# Nanobody candidates against a Prevotella DUF4406 domain-containing protein

The target is a DUF4406 domain-containing protein from Prevotella; the sequence shown may be one domain of it.

Target sequence: MNKRVYISLPITGRELEERRAYADKAAEKIREKSLDKEKIKTITPFEINEDPSLPYSQLMGKDIAALLECSAILLCKGWEKSKGCRLEKATADIYDLEILFEE

Starting nanobody, the first template: QVQLQESGGGLVQAGGSLRLSCAASGGTFRIKQMAWFRQAPGKAREFAAGITRSGIWADYEDSVKGRFTISRDNAKNTMYLQMNSLKPEDTAVYYCAASDSNEWYDGRDPDGLDYWGKGTQVTVSS

This is the structural model for those sequences.
């Protein structure tokens, strides 16, 4: 049983190291709040895309491929105004992934 | 047609515990998230606890955090609410609810839940 949560957060136009720290913290929080902490794994866009200098289409394509291997998505604050997050949410909805929202 | 049946309610002294169950039947493939709501006399129905379809995440109203634990067993189509350290203020009818949506909304809004049980009375005496 693959219980992996994709961390979806706005990145474009933001400071990358701050966003990496935010993503890591969000991932830790969702694992900590899990009812079965040993069975929950997370993945962030920064763990998927180690080279942020790649064209956006390649970064987004790799993110979507990774998302489709997950069982759930966590939509972080600000997702409504992010094109990447909105695409990821739509993908999760279409493919019947569980959709979670940050507090 | 989805049906939700609560059980486990009753009378208990303050400081005591109860475990509520909610058994789902009829079209259970439509049940995604599940929640417990409660309604005290003369008050609006309020969110108590919610749990995701997979059971990997739960949310609680502030007044019950640390005392109530929600869980579910998808193989049995049953949700549970373990209620510890009960207070007279916990006296209410407790309703099982469920959503047919793929999205986890803040389950605090009862209009976001598609299916409801008939409720079970919990009474906590001083």
């Amino acid at each position: 049983m693959n219980k992996r949560v994709y961390i979806s957060l706005p990145i474009t136009g933001r400071e990358l190291e701050e966003r990496r720290a935010y993503a890591d913290k969000a991932a830790e929080k969702i694992r900590e709040k899990s009812l079965d902490k040993e069975k929950i794994k997370t993945i962030t866009p920064f763990e998927i895309n180690e080279d942020p200098s790649l064209p956006y289409s390649q970064l987004m394509g790799k993110d979507i491929a990774a998302l489709l291997e997950c069982s759930a998505i966590l939509l972080c604050k600000g997702w409504e105004k992010s094109k990447g997050c909105r695409l990821e949410k739509a993908t999760a909805d279409i493919y019947d992934l569980e959709i979670l929202f940050e507090e | 047609q989805v049906q939700l049946q609560e059980s486990g309610g009753g009378l208990v002294q303050a400081g005591g515990s109860l475990r509520l169950s909610c058994a789902a039947s009829g079209g259970t493939f439509r049940i995604k998230q599940m929640a417990w709501f409660r309604q005290a006399p003369g008050k609006a129905r309020e969110f108590a606890a919610g749990i995701t379809r997979s059971g990997i995440w739960a949310d609680y109203e502030d007044s019950v955090k640390g005392r109530f634990t929600i869980s579910r067993d998808n193989a049995k189509n049953t949700m549970y609410l373990q209620m510890n350290s009960l207070k007279p203020e916990d006296t209410a009818v407790y309703y099982c609810a469920a959503s047919d949506s793929n999205e986890w909304y803040d389950g605090r809004d009862p209009d976001g839940l598609d299916y409801w049980g008939k409720g079970t009375q919990v009474t906590v005496s001083s």

Every structure and outcome below is computed, and none has been measured in an assay. Residues are numbered sequentially along each chain.

## Tyr105Arg

Tyr105 sits in the binder's CDR3. The starting template has no placement on the target that the model trusts, so no contact can be assigned to this tyrosine. What happens when a large aromatic side chain gives way to a long, positively charged one?

Prediction: the candidate scores level with the template, which stays unchanged. Arg105 has no trustworthy placement either, so the contacts offer no explanation.

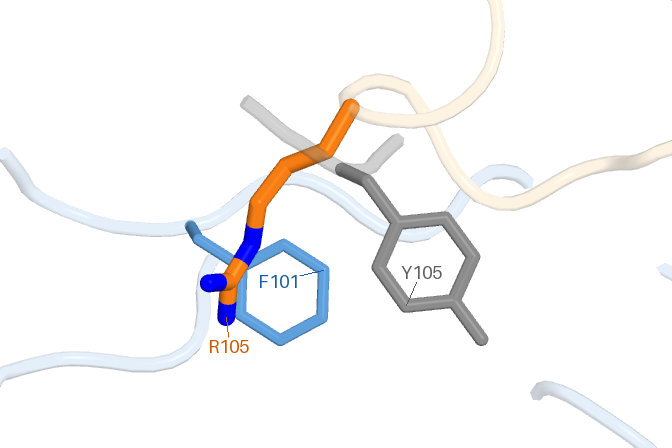
Close-up of Tyr105Arg, with the old side chain in gray, the new one in orange and the target's Phe101 in blue. Dashes in these pictures mark polar contacts in a single prediction; the discussion ignores those that don't recur across predictions.

## Trp104Phe

The neighbouring CDR3 residue, Trp104, also lacks a reliable modelled contact. Phenylalanine keeps the aromatic character but is smaller. Does the reduction in size matter?

Prediction: the candidate is superior by the score, and Phe104 enters the template. The model now places the loop: Phe104 pairs backbone to backbone with target Ile99, and its ring rests against target Leu100. A likely reason is that the smaller ring suits this greasy spot better than the bulkier indole.

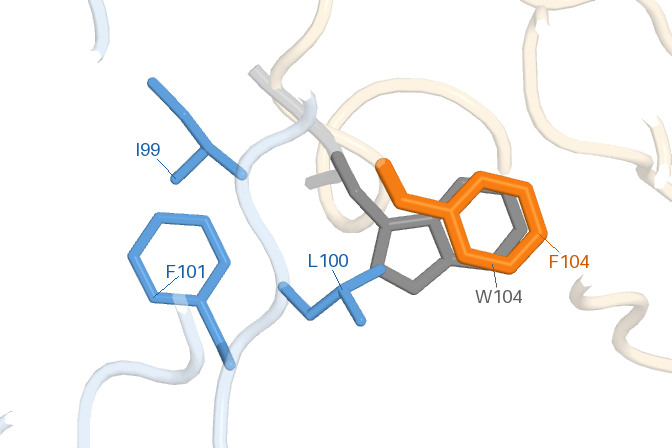
Close-up of Trp104Phe with target residues Ile99, Leu100 and Phe101.

## Ser54Ile

In CDR2, the binder's Ser54 hydrogen-bonds to target Glu98 twice over, through its backbone and through its side chain. Can an oily, branched side chain take its place?

Prediction: the replacement is expected to reduce affinity by a large margin, so Ser54 stays. The model no longer finds a dependable placement. Isoleucine's side chain cannot hydrogen-bond to the charged Glu98, which probably contributes.

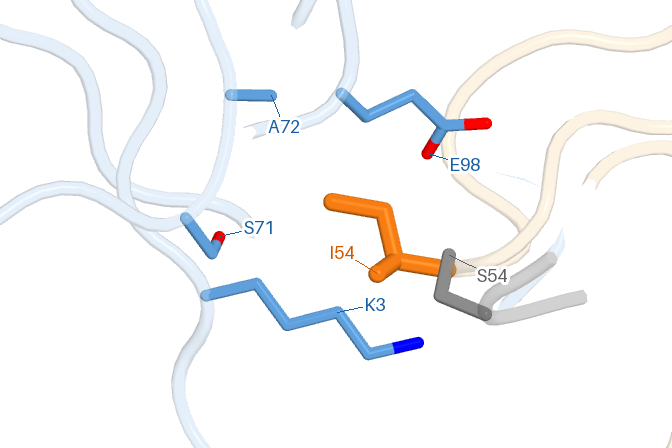
Close-up of Ser54Ile with target residues Lys3, Ser71, Ala72 and Glu98.

## Asp106Pro

Asp106 lies further along CDR3 and makes no lasting contact with the target. Could a residue that touches nothing still matter when it becomes proline?

Prediction: the candidate comes out far ahead, and Pro106 joins Phe104 in the template. Pro106 makes no lasting contact either, so the interface does not explain the gain. Proline's rigidity may steady the loop, but that is only an inference.

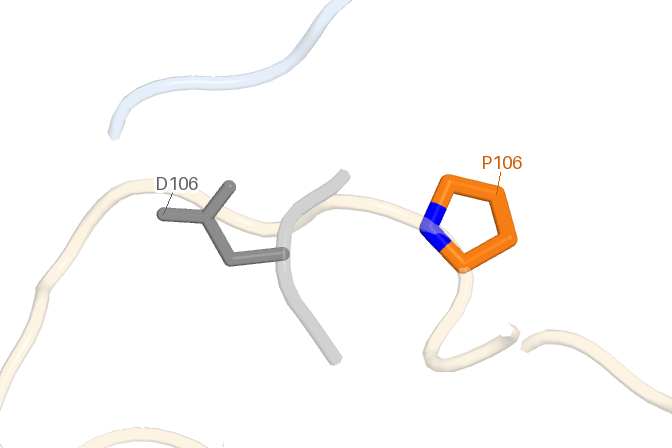
Close-up of Asp106Pro, the old binder laid onto the new pose, with no target residue near enough to be drawn.

## Phe104Tyr

Phe104 pairs with the backbone of target Ile99 and packs against Leu100. Tyrosine is nearly the same shape with a hydroxyl added. Is that small polar addition tolerated?

Prediction: the candidate scores below the template, and Phe104 remains. The backbone pairing survives, but the packing on Leu100 disappears. Nearby, the binder's Trp57 loses target Ala72, while Asn102 exchanges its packing on Leu97 for a hydrogen bond to that residue's backbone. The polar hydroxyl probably sits poorly beside greasy Leu100.

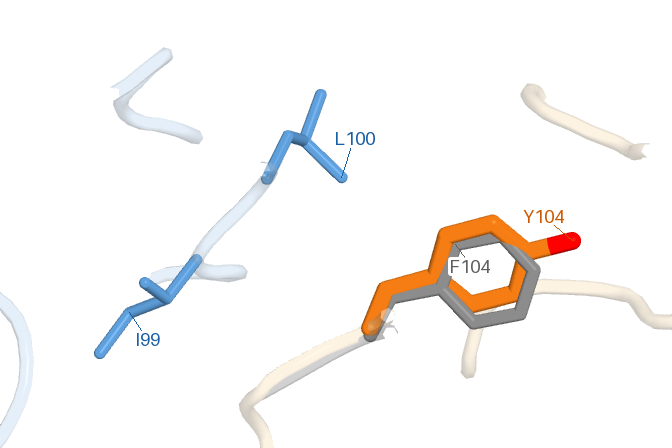
Close-up of Phe104Tyr with target residues Ile99 and Leu100.

## Asn102Lys

Asn102, in CDR3, hydrogen-bonds to target Asp96, packs on Leu97 and pairs through its backbone with Ile99. With acidic residues close by, would a positive charge do better?

Prediction: the modelled interaction gets weaker, and Asn102 is kept. Lys102 does form salt bridges with target Asp93 and Asp96 and keeps the Ile99 pairing, yet its contact with Leu97 is gone. The new charge pairs apparently do not repay what the compact asparagine provided.

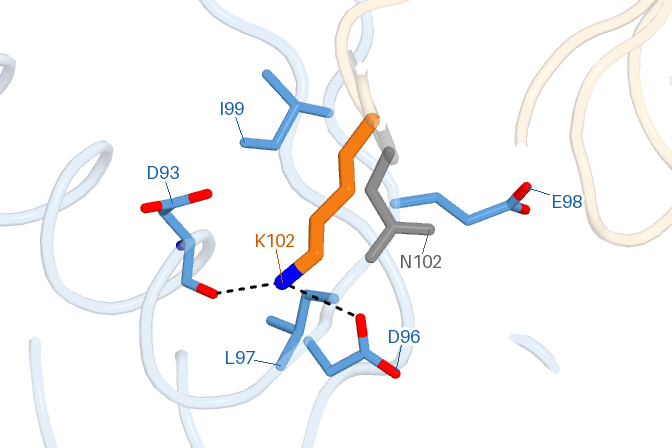
Close-up of Asn102Lys with target residues Asp93, Asp96, Leu97, Glu98 and Ile99.

## Phe104Ile

Back at Phe104, with its Ile99 pairing and its packing on Leu100, the question becomes whether any greasy side chain will serve. Isoleucine is hydrophobic but has no ring.

Prediction: the candidate is far inferior by the score, so the template does not change. No trusted placement remains. Hydrophobicity alone seems insufficient here; the flat aromatic ring probably matters too.

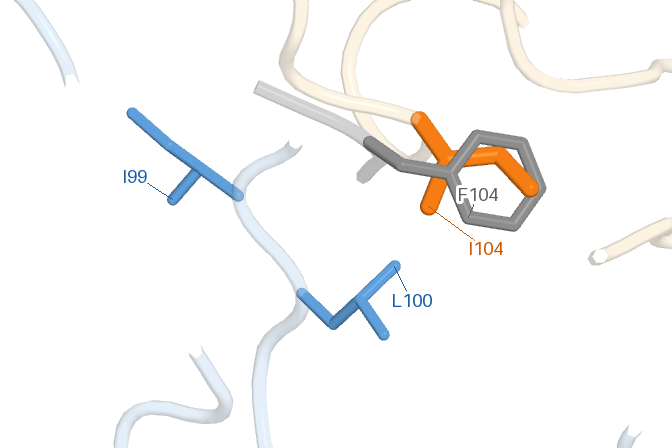
Close-up of Phe104Ile with target residues Ile99 and Leu100.

## Arg53Pro

The binder's Arg53, in CDR2, forms a salt bridge with target Asp96, hydrogen-bonds to that residue's backbone, and uses its own backbone to bond to Glu98. What is left if proline replaces it?

Prediction: affinity is expected to fall sharply, and Arg53 stays. Pro53 merely packs on Glu98. Elsewhere, Trp57 gains Ser34 and Asn102 gains a bond to the backbone of Leu97, while Ala58 loses Leu35. Proline has neither the positive charge to pair with Asp96 nor a backbone N–H, which fits the loss.

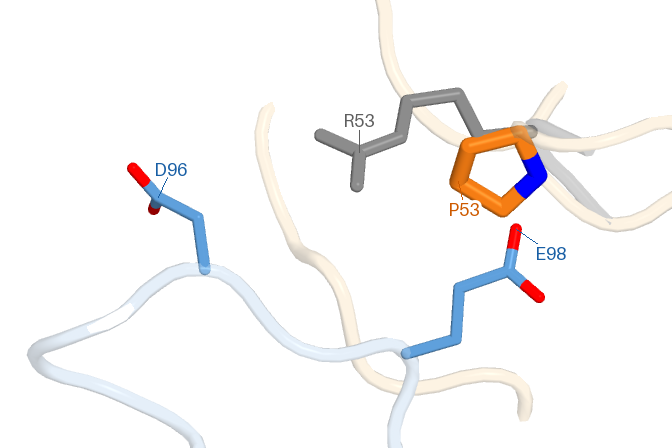
Close-up of Arg53Pro with target residues Asp96 and Glu98.

## Gly55Leu

Gly55, in the same CDR2 loop, only grazes target Leu35. Might a larger greasy side chain turn that light touch into real packing?

Prediction: the candidate comes out behind, and glycine is retained. Leu55 finds no lasting contact of its own. Around it, Arg53 loses its salt bridge with Asp96 and its backbone bond to Glu98, and Ile56 loses its backbone pairing with Leu35. New contacts from Ile51 to Leu35 and from Thr52 to Glu98 do not make up for this. The added bulk probably disturbs the loop.

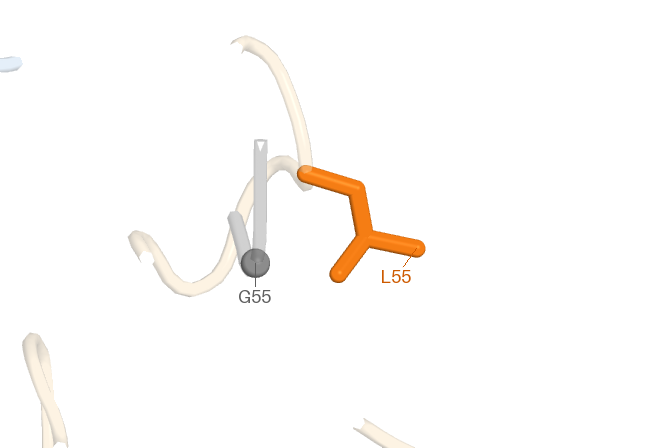
Close-up of Gly55Leu, with no target residue near enough to be drawn.

## Gly55Pro

The same glycine, still just brushing Leu35, can also be exchanged for a small but rigid residue. Does proline fit where glycine sits?

Prediction: the replacement scores far below the template, which keeps Gly55. The model loses its reliable placement. Glycine is the most flexible residue and proline the most constrained, so this turn may need glycine's freedom.

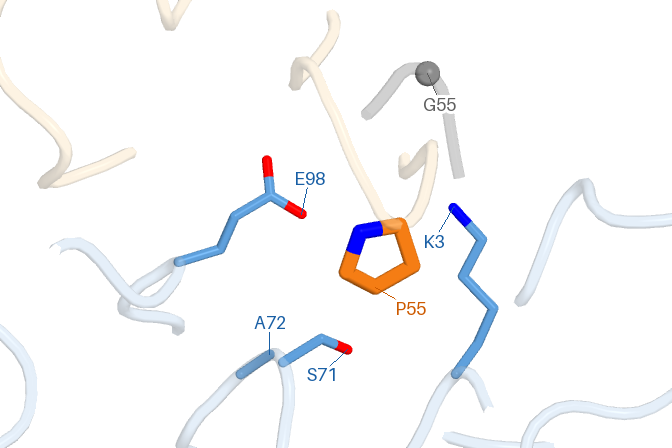
Close-up of Gly55Pro, the variant laid onto the earlier design's pose, with target residues Lys3, Ser71, Ala72 and Glu98.

## Ala58Phe

Ala58, at the far end of CDR2, packs its small side chain on target Leu35. Would a large aromatic ring cover more?

Prediction: the modelled interaction gets weaker, and Ala58 stays. Phe58 does reach both Lys33 and Leu35, Ile56 gains Val5, and Thr52 gains Glu98. However, Arg53 loses Asp96 and its backbone bond to Glu98, and Ile56 loses its pairing with Leu35. The larger ring may win local contact at its neighbours' expense.

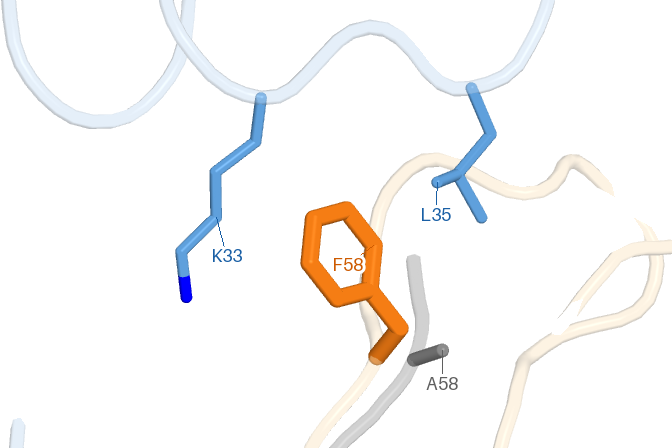
Close-up of Ala58Phe with target residues Lys33 and Leu35.

## Trp57Val

The binder's Trp57 spreads over target Val5, Ile30, Lys33, Ile40, Ala72 and Leu100, and its side chain hydrogen-bonds to the backbone of Ile30. Can small, greasy valine hold the same ground?

Prediction: the candidate is inferior by the score, and Trp57 remains. Val57 keeps only Ile30 and Lys33. Ala58 and Asp59 both gain interactions with Lys33, but Asn102 no longer packs on Leu97. Valine is simply too small to cover the same hydrophobic patch, and it cannot replace the side-chain hydrogen bond.

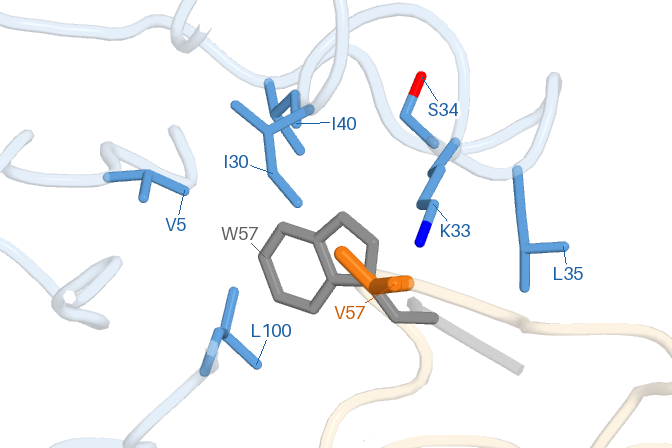
Close-up of Trp57Val with target residues Val5, Ile30, Lys33, Ser34, Leu35, Ile40 and Leu100.

## Ser54Arg

Ser54 still bonds to target Glu98 through both backbone and side chain. Since Glu98 is negatively charged, could arginine exploit it?

Prediction: the replacement is expected to reduce affinity, so serine stays. Arg54 keeps the backbone bond, packs on Glu98 and hydrogen-bonds to Ser71, but no salt bridge with Glu98 appears. The long side chain seems to reach past the compact contact that serine makes.

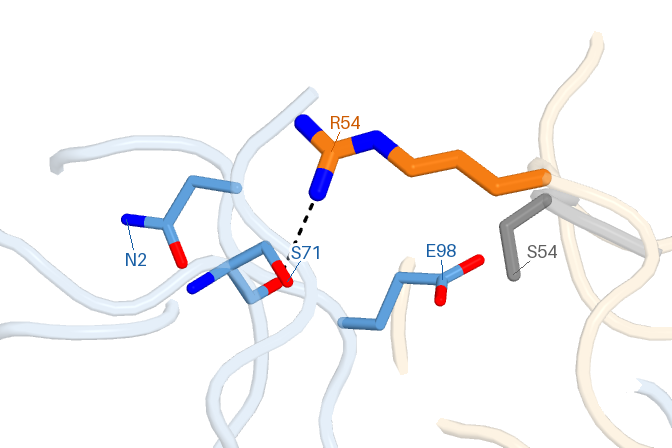
Close-up of Ser54Arg with target residues Asn2, Ser71 and Glu98.

## Asn102Arg

Asn102 has the same role as before: a hydrogen bond to Asp96, packing on Leu97 and backbone pairing with Ile99. Does arginine use the acidic surroundings well?

Prediction: the candidate falls far behind, and Asn102 stays. Arg102 forms salt bridges with Asp93 and Asp96 and retains the Ile99 pairing, but it gives up Leu97, and Trp57 loses Lys33. As with lysine, the added charge does not appear to offset the lost fit.

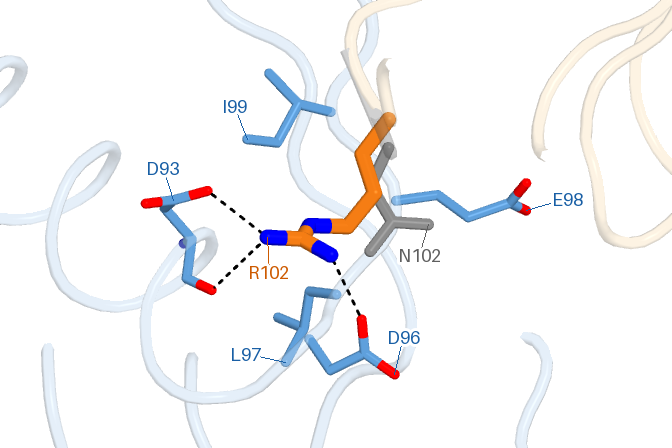
Close-up of Asn102Arg with target residues Asp93, Asp96, Leu97, Glu98 and Ile99.

## Phe104Val

Phe104 continues to pair with Ile99 and pack on Leu100. Would valine, smaller still than isoleucine, be accepted?

Prediction: the score drops far below the template's, and phenylalanine holds its place. The model finds no placement it can trust. Valine is greasy but small and ringless, so it probably cannot fill the space beside Leu100.

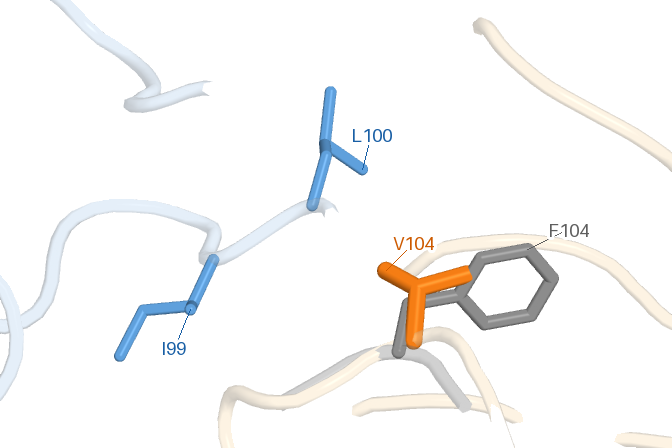
Close-up of Phe104Val with target residues Ile99 and Leu100.

## Asn102Tyr

Asn102 combines a polar contact to Asp96 with packing on Leu97. Could tyrosine, both aromatic and polar, manage both?

Prediction: affinity is expected to drop markedly, and Asn102 is retained. Tyr102 packs on Asp96, Leu97 and Glu98 and keeps the Ile99 pairing, but the hydrogen bond to Asp96 is missing. More packing seems a poor exchange for that polar contact.

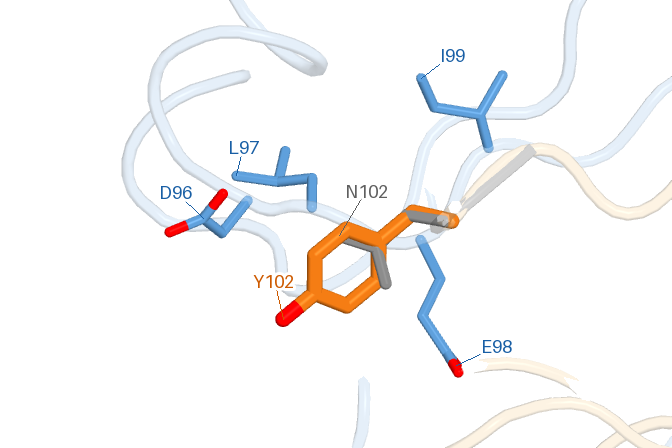
Close-up of Asn102Tyr with target residues Asp96, Leu97, Glu98 and Ile99.

## Tyr105Arg, on the current template

With Phe104 and Pro106 in place, Tyr105 now has a modelled role, packing on target Phe101. Does arginine behave differently in this setting?

Prediction: the candidate scores above the template, and Arg105 is carried forward. It still packs on Phe101, while Ala58 loses Leu35. These contacts do not explain the improvement. Nor can the change from the earlier result be assigned to Phe104 or Pro106 separately.

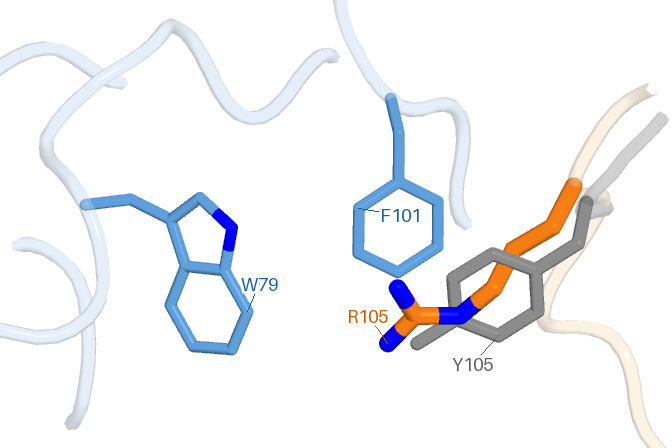
Close-up of Tyr105Arg on the current template with target residues Trp79 and Phe101.

## The resulting design

The best design carries Trp104Phe, Asp106Pro and Tyr105Arg, and is far ahead of the starting nanobody in the prediction.

Final sequence: QVQLQESGGGLVQAGGSLRLSCAASGGTFRIKQMAWFRQAPGKAREFAAGITRSGIWADYEDSVKGRFTISRDNAKNTMYLQMNSLKPEDTAVYYCAASDSNEFRPGRDPDGLDYWGKGTQVTVSS

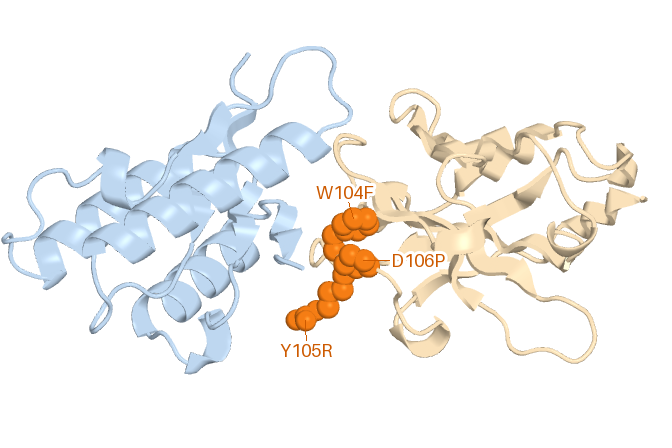
The whole final complex, target in pale blue and binder in pale orange, with the side chains that differ from the start as orange spheres.

## What does this target want from a binder?

The predictions favor a CDR2 and CDR3 that meet the target's 96–101 stretch with closely fitted side chains. Position 104 wants phenylalanine: tyrosine, isoleucine and valine all score lower. Position 102 wants asparagine, since neither added charge nor a larger ring helps.

In CDR2, Arg53 suits acidic Asp96, Ser54 suits Glu98, and Trp57 covers a broad greasy patch. Gly55 and Ala58 are best left small. Proline is unfavorable at 53 and 55 but strongly favored at 106, so its value depends on position. Arginine at 105 helps only on the later template, for reasons the contacts leave open.

Lys32 and Ile56 also make modelled contacts, with Asp96 and around Leu35 respectively, but neither was varied. The main things to avoid are bulk in the tight part of CDR2, ringless side chains at 104, and the assumption that a new salt bridge must improve the predicted binding.